# Side-chain choices in a minibinder for a bacterial hemerythrin-like domain

A phenylalanine on one of the target's helices marks this site, offering its aromatic ring to two helices of a 70-residue minibinder. The target is a bacterial hemerythrin-like domain-containing protein.

Target sequence: MTGLTWNRIKHDVKVDKMNEQHKLLFNILDSLYKVMENKDDRNALVKIINDLITYSKQHLTTEEALLEKYDYPELAEQKEQHKLFIAKIEEFKEDFRKNHFMLHFNMAIFLKTWISNHIEVLDKKYSQFLNDRGVF

Starting binder sequence: SFTVAVRKMYRHLKEYPERFRRGGTKDVAKFVKESDLSESVKKDLNKFIDLVKEGKYDEALKVLKNLLAN

Predicted starting complex, target first:
């Protein structure tokens, strides 16, 4: 079915709103694996790209605003990684317009790497900081 | 997965060899660059790309078949 499921041990950043928004990314990845199993579902791929755009605008902005509100000292690193994420989405849009036939696989590789390196590692660093300030 | 990706390369080359030669090799090259693949697999896929660029489609398909067999 999917290669990755939201797992409390690995992915809980101890902030409910962030966890719920991160789960949206796992749903997008699940949809992408379903497209990879089908031959020519370009409409499904367009929806996935649009969902990633919406996710990035809503989640990344919300996360940055939350961290800024409490003066999280590593906010600059978060913003830099978020810029790379947005740049990658723009790359996916262009590859889609060019009919890049391997696009599904590159998108899946990127999202799995993002979850492993950003959510499991970088985002978990803010858990204690926010919890110490009463954010759960 | 990798197996699904290689099967797609195989079918795409069988169905659209000239389109693959003109543009599909760039798509595979990007997949190789962005994937966490062993050096042995990267070497084989780069050989595949070169064979397609040379129009050696039967040889290129053999490279993919060997990858699928392992």
């Amino acid at each position: 079915m999917t290669g990755l499921t939201w797992n409390r041990i690995k992915h809980d950043v101890k902030v409910d709103k962030m966890n719920e928004q991160h789960k949206l990314l796992f749903n997008i990845l699940d949809s992408l694996y379903k497209v990879m199993e089908n031959k020519d579902d370009r409409n499904a791929l367009v929806k996935i790209i649009n969902d990633l755009i919406t996710y990035s605008k809503q989640h990344l902005t919300t996360e940055e605003a939350l961290l800024e509100k409490y003066d999280y000292p590593e906010l600059a690193e978060q913003k830099e990684q978020h810029k790379l994420f947005i740049a990658k989405i723009e790359e996916f849009k262009e590859d889609f317009r060019k009919n890049h036939f391997m696009l599904h696989f590159n998108m899946a590789i990127f999202l799995k790497t993002w979850i492993s390196n950003h959510i499991e590692v970088l985002d978990k660093k803010y858990s204690q900081f926010l919890n110490d300030r009463g954010v759960f | 997965s990798f197996t699904v990706a290689v099967r797609k390369m195989y079918r795409h080359l069988k169905e659209y060899p000239e389109r693959f030669r003109r543009g599909g090799t760039k798509d595979v090259a990007k997949f190789v660059k962005e994937s966490d693949l062993s050096e042995s697999v990267k070497k084989d896929l780069n050989k595949f790309i070169d064979l397609v660029k040379e129009g050696k489609y039967d040889e290129a398909l053999k490279v993919l078949k060997n990858l699928l067999a392992n």

All structures and binding effects here are computed estimates that still need experimental confirmation.

That phenylalanine, target Phe105, initially meets binder Val4, Ala5 and Lys8 from helix 1 and Phe31 from helix 2. A neighboring target loop adds hydrophobic surface through Phe101 and Met102. Each variant is ranked against the parent sequence, meaning the best design up to that point.

## V4N+M9L

As a result of V4N+M9L, much predicted affinity is lost. In the parent sequence, binder Val4 rests on target Phe105 and binder Met9 on target Phe101 and Met102. The variant has no reliable placement. A polar amide and a shorter, branched side chain may suit these surfaces poorly, but their effects cannot be separated here.

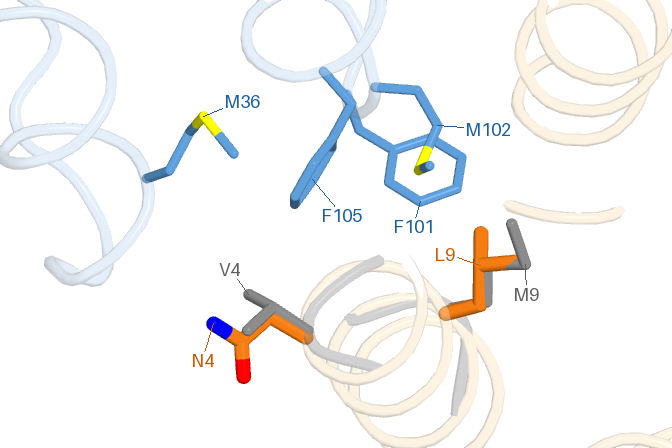
V4N+M9L is laid onto the parent's pose, with old side chains in gray, new ones in orange, and target Met36, Phe101, Met102 and Phe105 in blue. Throughout, dashed lines are the polar contacts of just the one model drawn; the text counts only contacts that most of the models share.

## A5V+K30Y

Set against the parent sequence, A5V+K30Y shows inferior predicted binding. Binder Ala5 originally touches target Phe105, while binder Lys30, on helix 2, forms salt bridges with target Glu91 and Asp95. Tyrosine cannot keep those charge pairs, and valine may crowd the phenylalanine. Both explanations are tentative because the variant's position is uncertain.

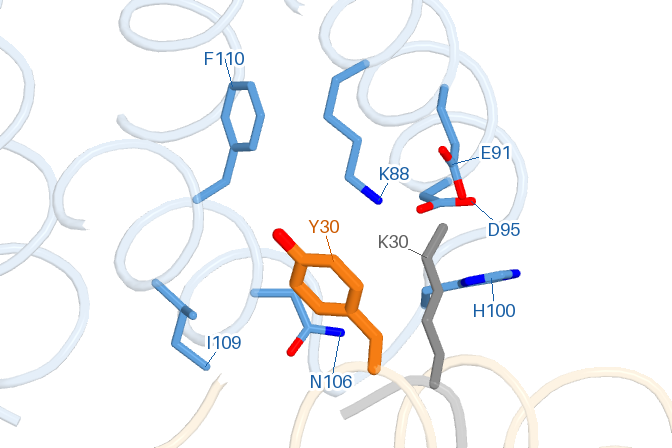
K30Y is shown with target residues including Lys88, Glu91 and Asp95.

## D27L

With D27L, the binder is predicted to bind far less tightly. Its Asp27, on helix 2, lies against target His100, Phe101 and Met102 and hydrogen-bonds to the Phe101 backbone. Leucine cannot make that bond, which may be why no dependable arrangement emerges.

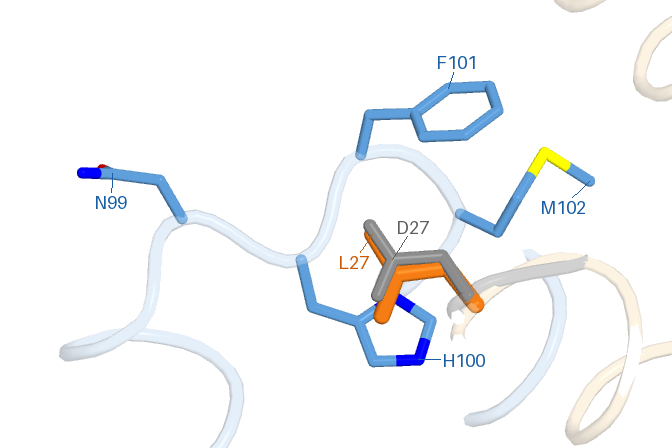
D27L is overlaid on the parent's pose beside target Asn99, His100, Phe101 and Met102.

## K8G+D27N

The binder is altered by K8G+D27N, and its modelled grip is loosened. Both original residues hydrogen-bond to the backbone of target Phe101, and binder Lys8 also leans on target Phe101 and Phe105. Glycine removes a side chain and tends to destabilize helices, while asparagine removes a charge. Either could contribute, and the variant cannot be placed with confidence.

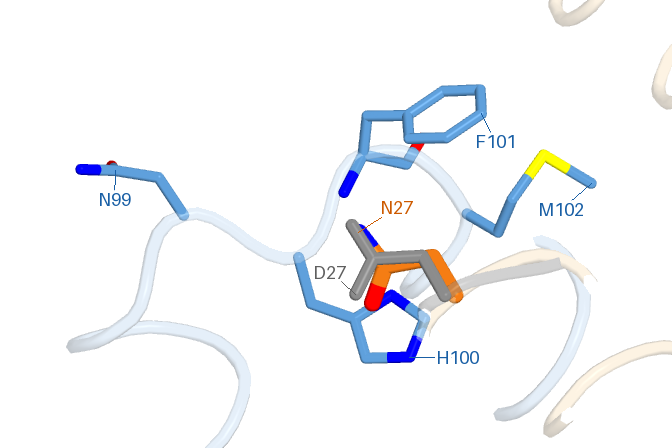
D27N is laid onto the parent's pose near target Asn99 through Met102.

## K8Y+S35M

K8Y+S35M is expected to raise affinity greatly. Binder Lys8 had bonded to the backbone of target Phe101, whereas Tyr8 nestles among target Met36, Met102, His104 and Phe105 and hydrogen-bonds to His104. In a binder loop, Ser35 only grazed target Ile109, but Met35 lies against both Ile109 and Lys112. Both mutations plausibly bury more nonpolar surface, though neither is tested alone.

The binder also shifts. Its Val4 leaves target Phe105 for Tyr33, Met36 and Glu37, and its Met9 leaves target Phe101 and Met102. This variant becomes the parent sequence.

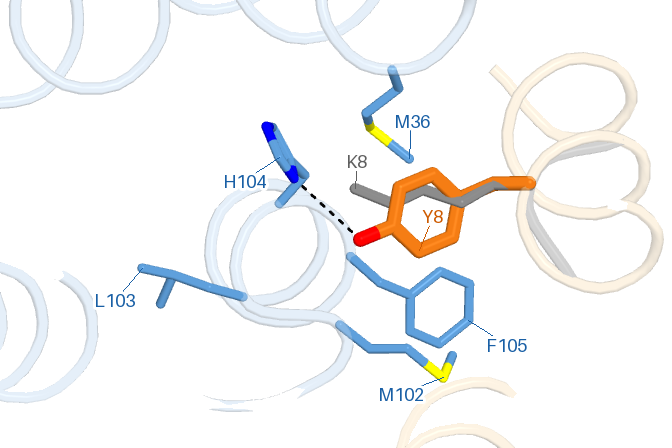
K8Y is shown with the earlier binder laid onto the variant's pose, among target Met36, Met102, His104 and Phe105.

## Y8Q

Y8Q brings a large loss of predicted affinity. Glutamine can still form hydrogen bonds, but it lacks the broad ring that binder Tyr8 sets among target Met36, Met102, His104 and Phe105. The variant finds no convincing position, suggesting that the ring helps anchor helix 1.

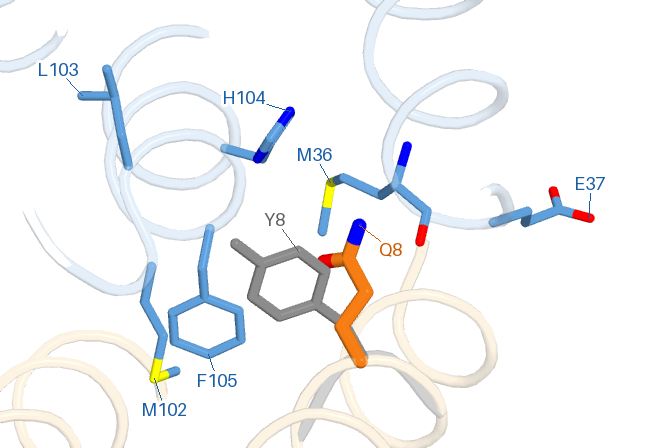
Y8Q is overlaid on the parent's pose beside target Met36, Met102, His104 and Phe105.

## T3Q+R19Y

Compared with the parent sequence, T3Q+R19Y has far inferior computed binding. Binder Thr3 only brushes target Met1, while binder Arg19, on helix 2, hydrogen-bonds to the backbone of target Asn99 and lies along Phe101. Losing arginine's reach and hydrogen-bond donors seems the likelier cause, but the mutations come together and the variant's geometry is unresolved.

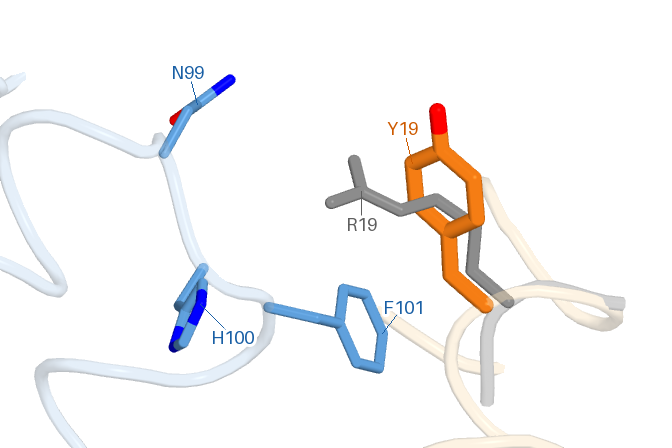
R19Y is laid onto the parent's pose next to target Asn99, His100 and Phe101.

## V4N

With V4N alone, the modelled binder holds the target far less tightly. Binder Val4 fits against target Tyr33, Met36 and Glu37. Asn4 hydrogen-bonds to target Glu37 and the Met1 backbone but gives up Tyr33 and Met36. The new bonds apparently cannot repay the lost hydrophobic contact and the cost of stripping water from an amide.

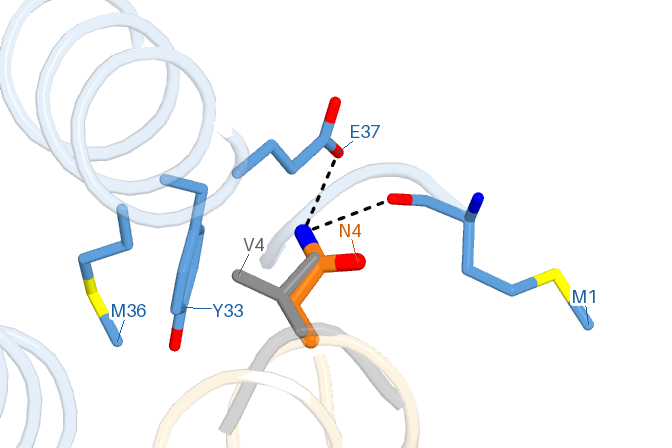
V4N is shown with target Met1, Tyr33, Met36 and Glu37.

## T3S

Altering the binder by T3S keeps its predicted grip about as it was. Binder Thr3, on helix 1, scarcely reaches target Met1, and Ser3 makes no lasting contact, so the missing methyl group probably does little at the interface. The parent sequence keeps threonine.

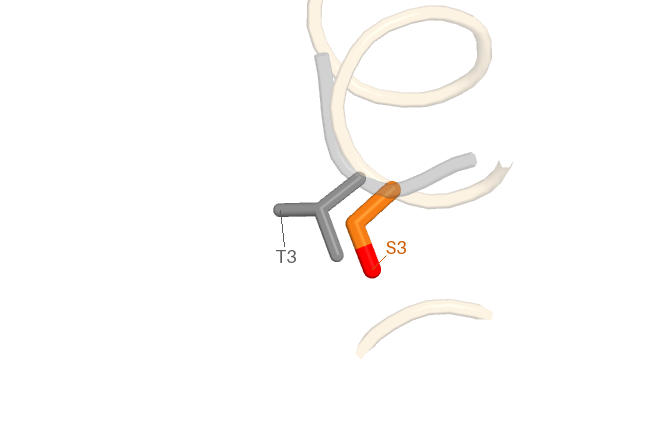
T3S is shown with no target residue close enough to be drawn.

## V4I

V4I is expected to leave affinity essentially intact. Binder Ile4 preserves valine's contacts with target Tyr33, Met36 and Glu37 and also reaches Met1. Together with V4N, this suggests that nonpolar character matters here and extra size adds little. Valine stays.

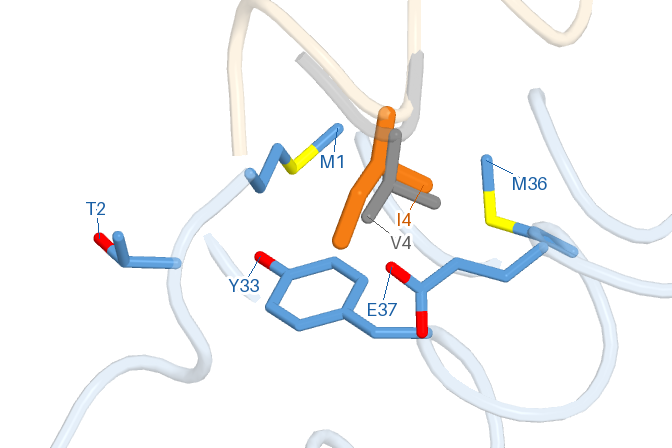
V4I appears beside target Met1, Thr2, Tyr33, Met36 and Glu37.

## D27L on the K8Y+S35M background

As a result of D27L, predicted affinity is gained this time. In the shifted arrangement, binder Asp27 sits against target Phe105 and Asn106, hydrogen-bonding to the latter. Leu27 loses that bond but keeps both neighbors and adds target Met102, while binder Lys30 picks up a hydrogen bond to Asn106.

The reversal probably reflects the surroundings: aspartate earlier bonded to the target's loop backbone, whereas the position now faces a largely hydrophobic patch. D27L is carried forward.

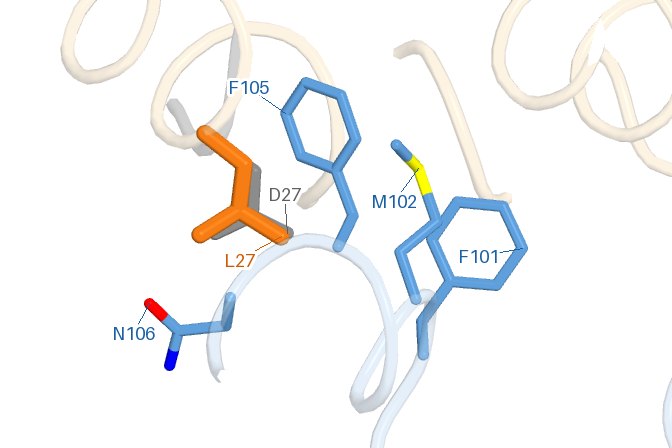
D27L is shown with target Phe101, Met102, Phe105 and Asn106.

## H12K

Set against the updated parent sequence, H12K is practically indistinguishable in predicted binding. Like histidine, Lys12 on binder helix 1 touches target Phe101 and Met102. It adds a salt bridge to target Asp40, while binder Tyr8 loses its hydrogen bond to target His104. These changes may cancel, or both may be minor. His12 is retained.

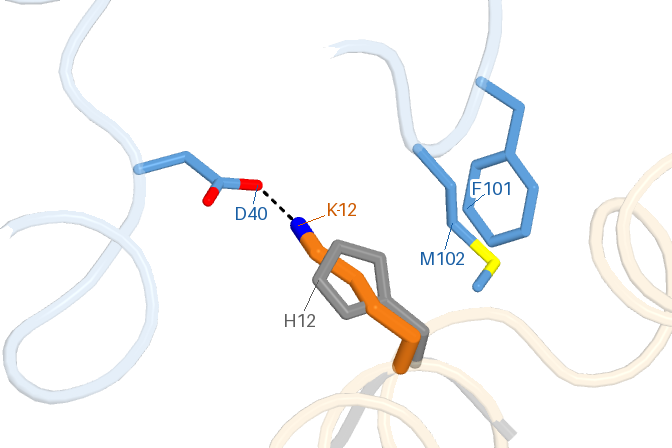
H12K is shown near target Asp40, Phe101 and Met102.

## S1Y

With S1Y, the binder is predicted to bind less tightly. Its N-terminal Ser1 touches target Met1 and hydrogen-bonds to the backbone of target Thr2. Tyr1 trades these for contact with target Leu4 and Tyr33. A bulky ring at a flexible chain end may be worth less than the pairing it displaces.

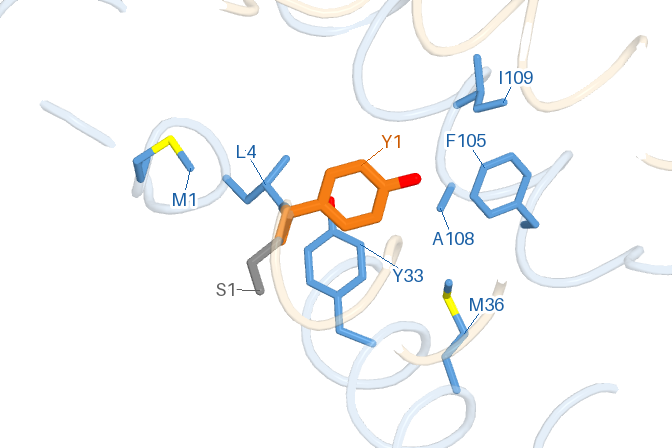
S1Y appears with target residues including Met1, Leu4 and Tyr33.

## G24V

The binder is altered by G24V, and its computed grip loosens sharply. Gly24, on binder helix 2, lies at the edge of contact with target Phe101 and Met102, and valine presses against both. Binder Leu27 gains target Ile109, and binder Lys30 moves away from the like charge of target Lys88. However, binder Arg19 and Lys30 lose their hydrogen bonds to target Asn99 and Asn106, respectively. The added bulk probably pushes helix 2 out of its preferred seat.

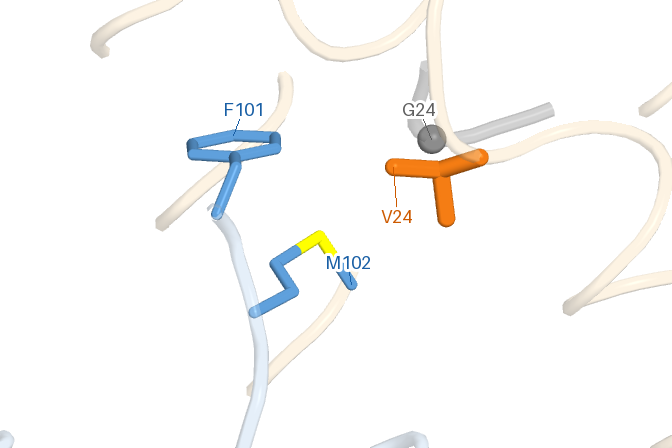
G24V is shown beside target Phe101 and Met102.

## A5D

A5D is expected to raise affinity. Binder Ala5 touches only target Phe105. Asp5 keeps that contact, meets and hydrogen-bonds to target Tyr33, and forms a salt bridge with target Lys112. A carboxylate likely suits this edge of the hydrophobic patch because a hydroxyl and a positive charge are both within reach. A5D joins the parent sequence.

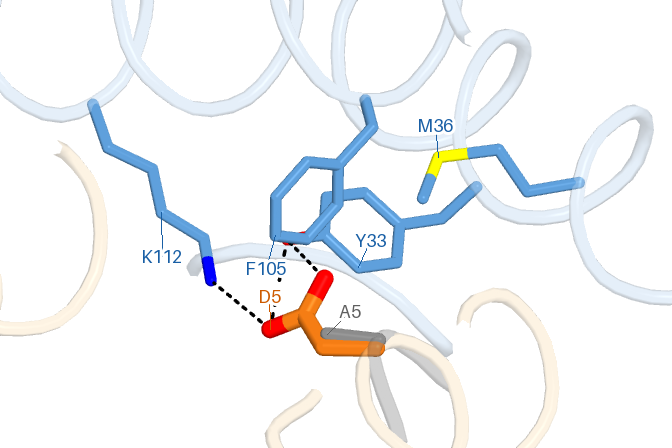
A5D is shown with target Tyr33, Met36, Phe105 and Lys112.

## V28W

As a result of V28W, predicted affinity falls steeply. Val28, on binder helix 2, only skims target Phe105, whereas tryptophan makes fuller contact with it. The contacts do not explain the loss, though so large a ring might strain the binder's own fold. Valine stays.

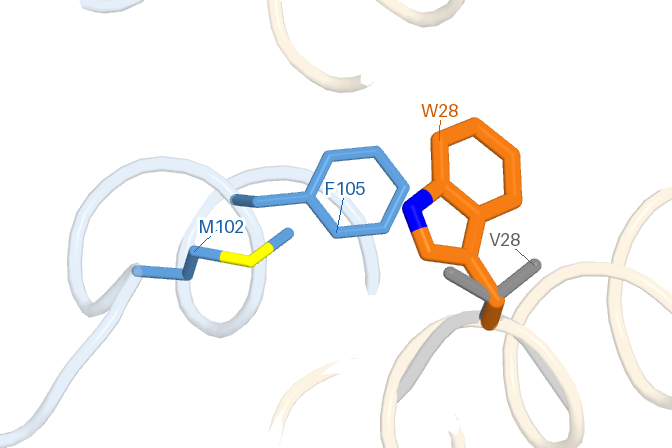
V28W appears beside target Met102 and Phe105.

## A5D+K8Y+D27L+S35M

The best design overall carries A5D+K8Y+D27L+S35M. Its predicted binding is far better than that of the starting binder, and its interface is modelled with confidence.

Final binder sequence: SFTVDVRYMYRHLKEYPERFRRGGTKLVAKFVKEMDLSESVKKDLNKFIDLVKEGKYDEALKVLKNLLAN

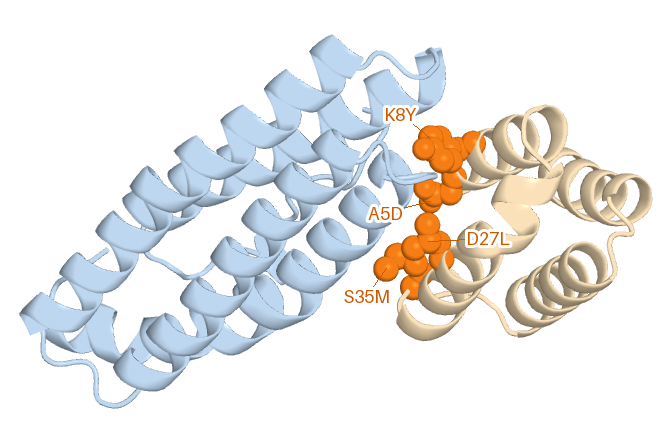
The whole final complex shows the target in pale blue and the binder in pale orange, with side chains that differ from the start as orange spheres.

The predictions favor a binder that surrounds target Phe105 and the nearby Met102 and Ile109 with nonpolar side chains. An aromatic ring at binder position 8 appears central, supported by Leu27, with Met9, Phe31 and Met35 extending the contact. The hydrogen bond from binder Tyr8 to target His104 is absent from the final model, so the ring's fit probably matters more.

Around that core, they favor valine or isoleucine at binder position 4 and aspartate at position 5, facing target Tyr33 and Lys112. Binder His12, Tyr16, Arg19 and Phe20 cover target Phe101, with the arginine also bonding to the loop backbone. Binder position 3 tolerates serine, and position 12 tolerates lysine.

The predictions disfavor an amide at binder position 4 or 8, and added bulk at positions 1, 24 and 28, even when it creates new contacts. They favor leucine at position 27 only in the shifted arrangement, so these preferences need rechecking whenever the binder moves on the target.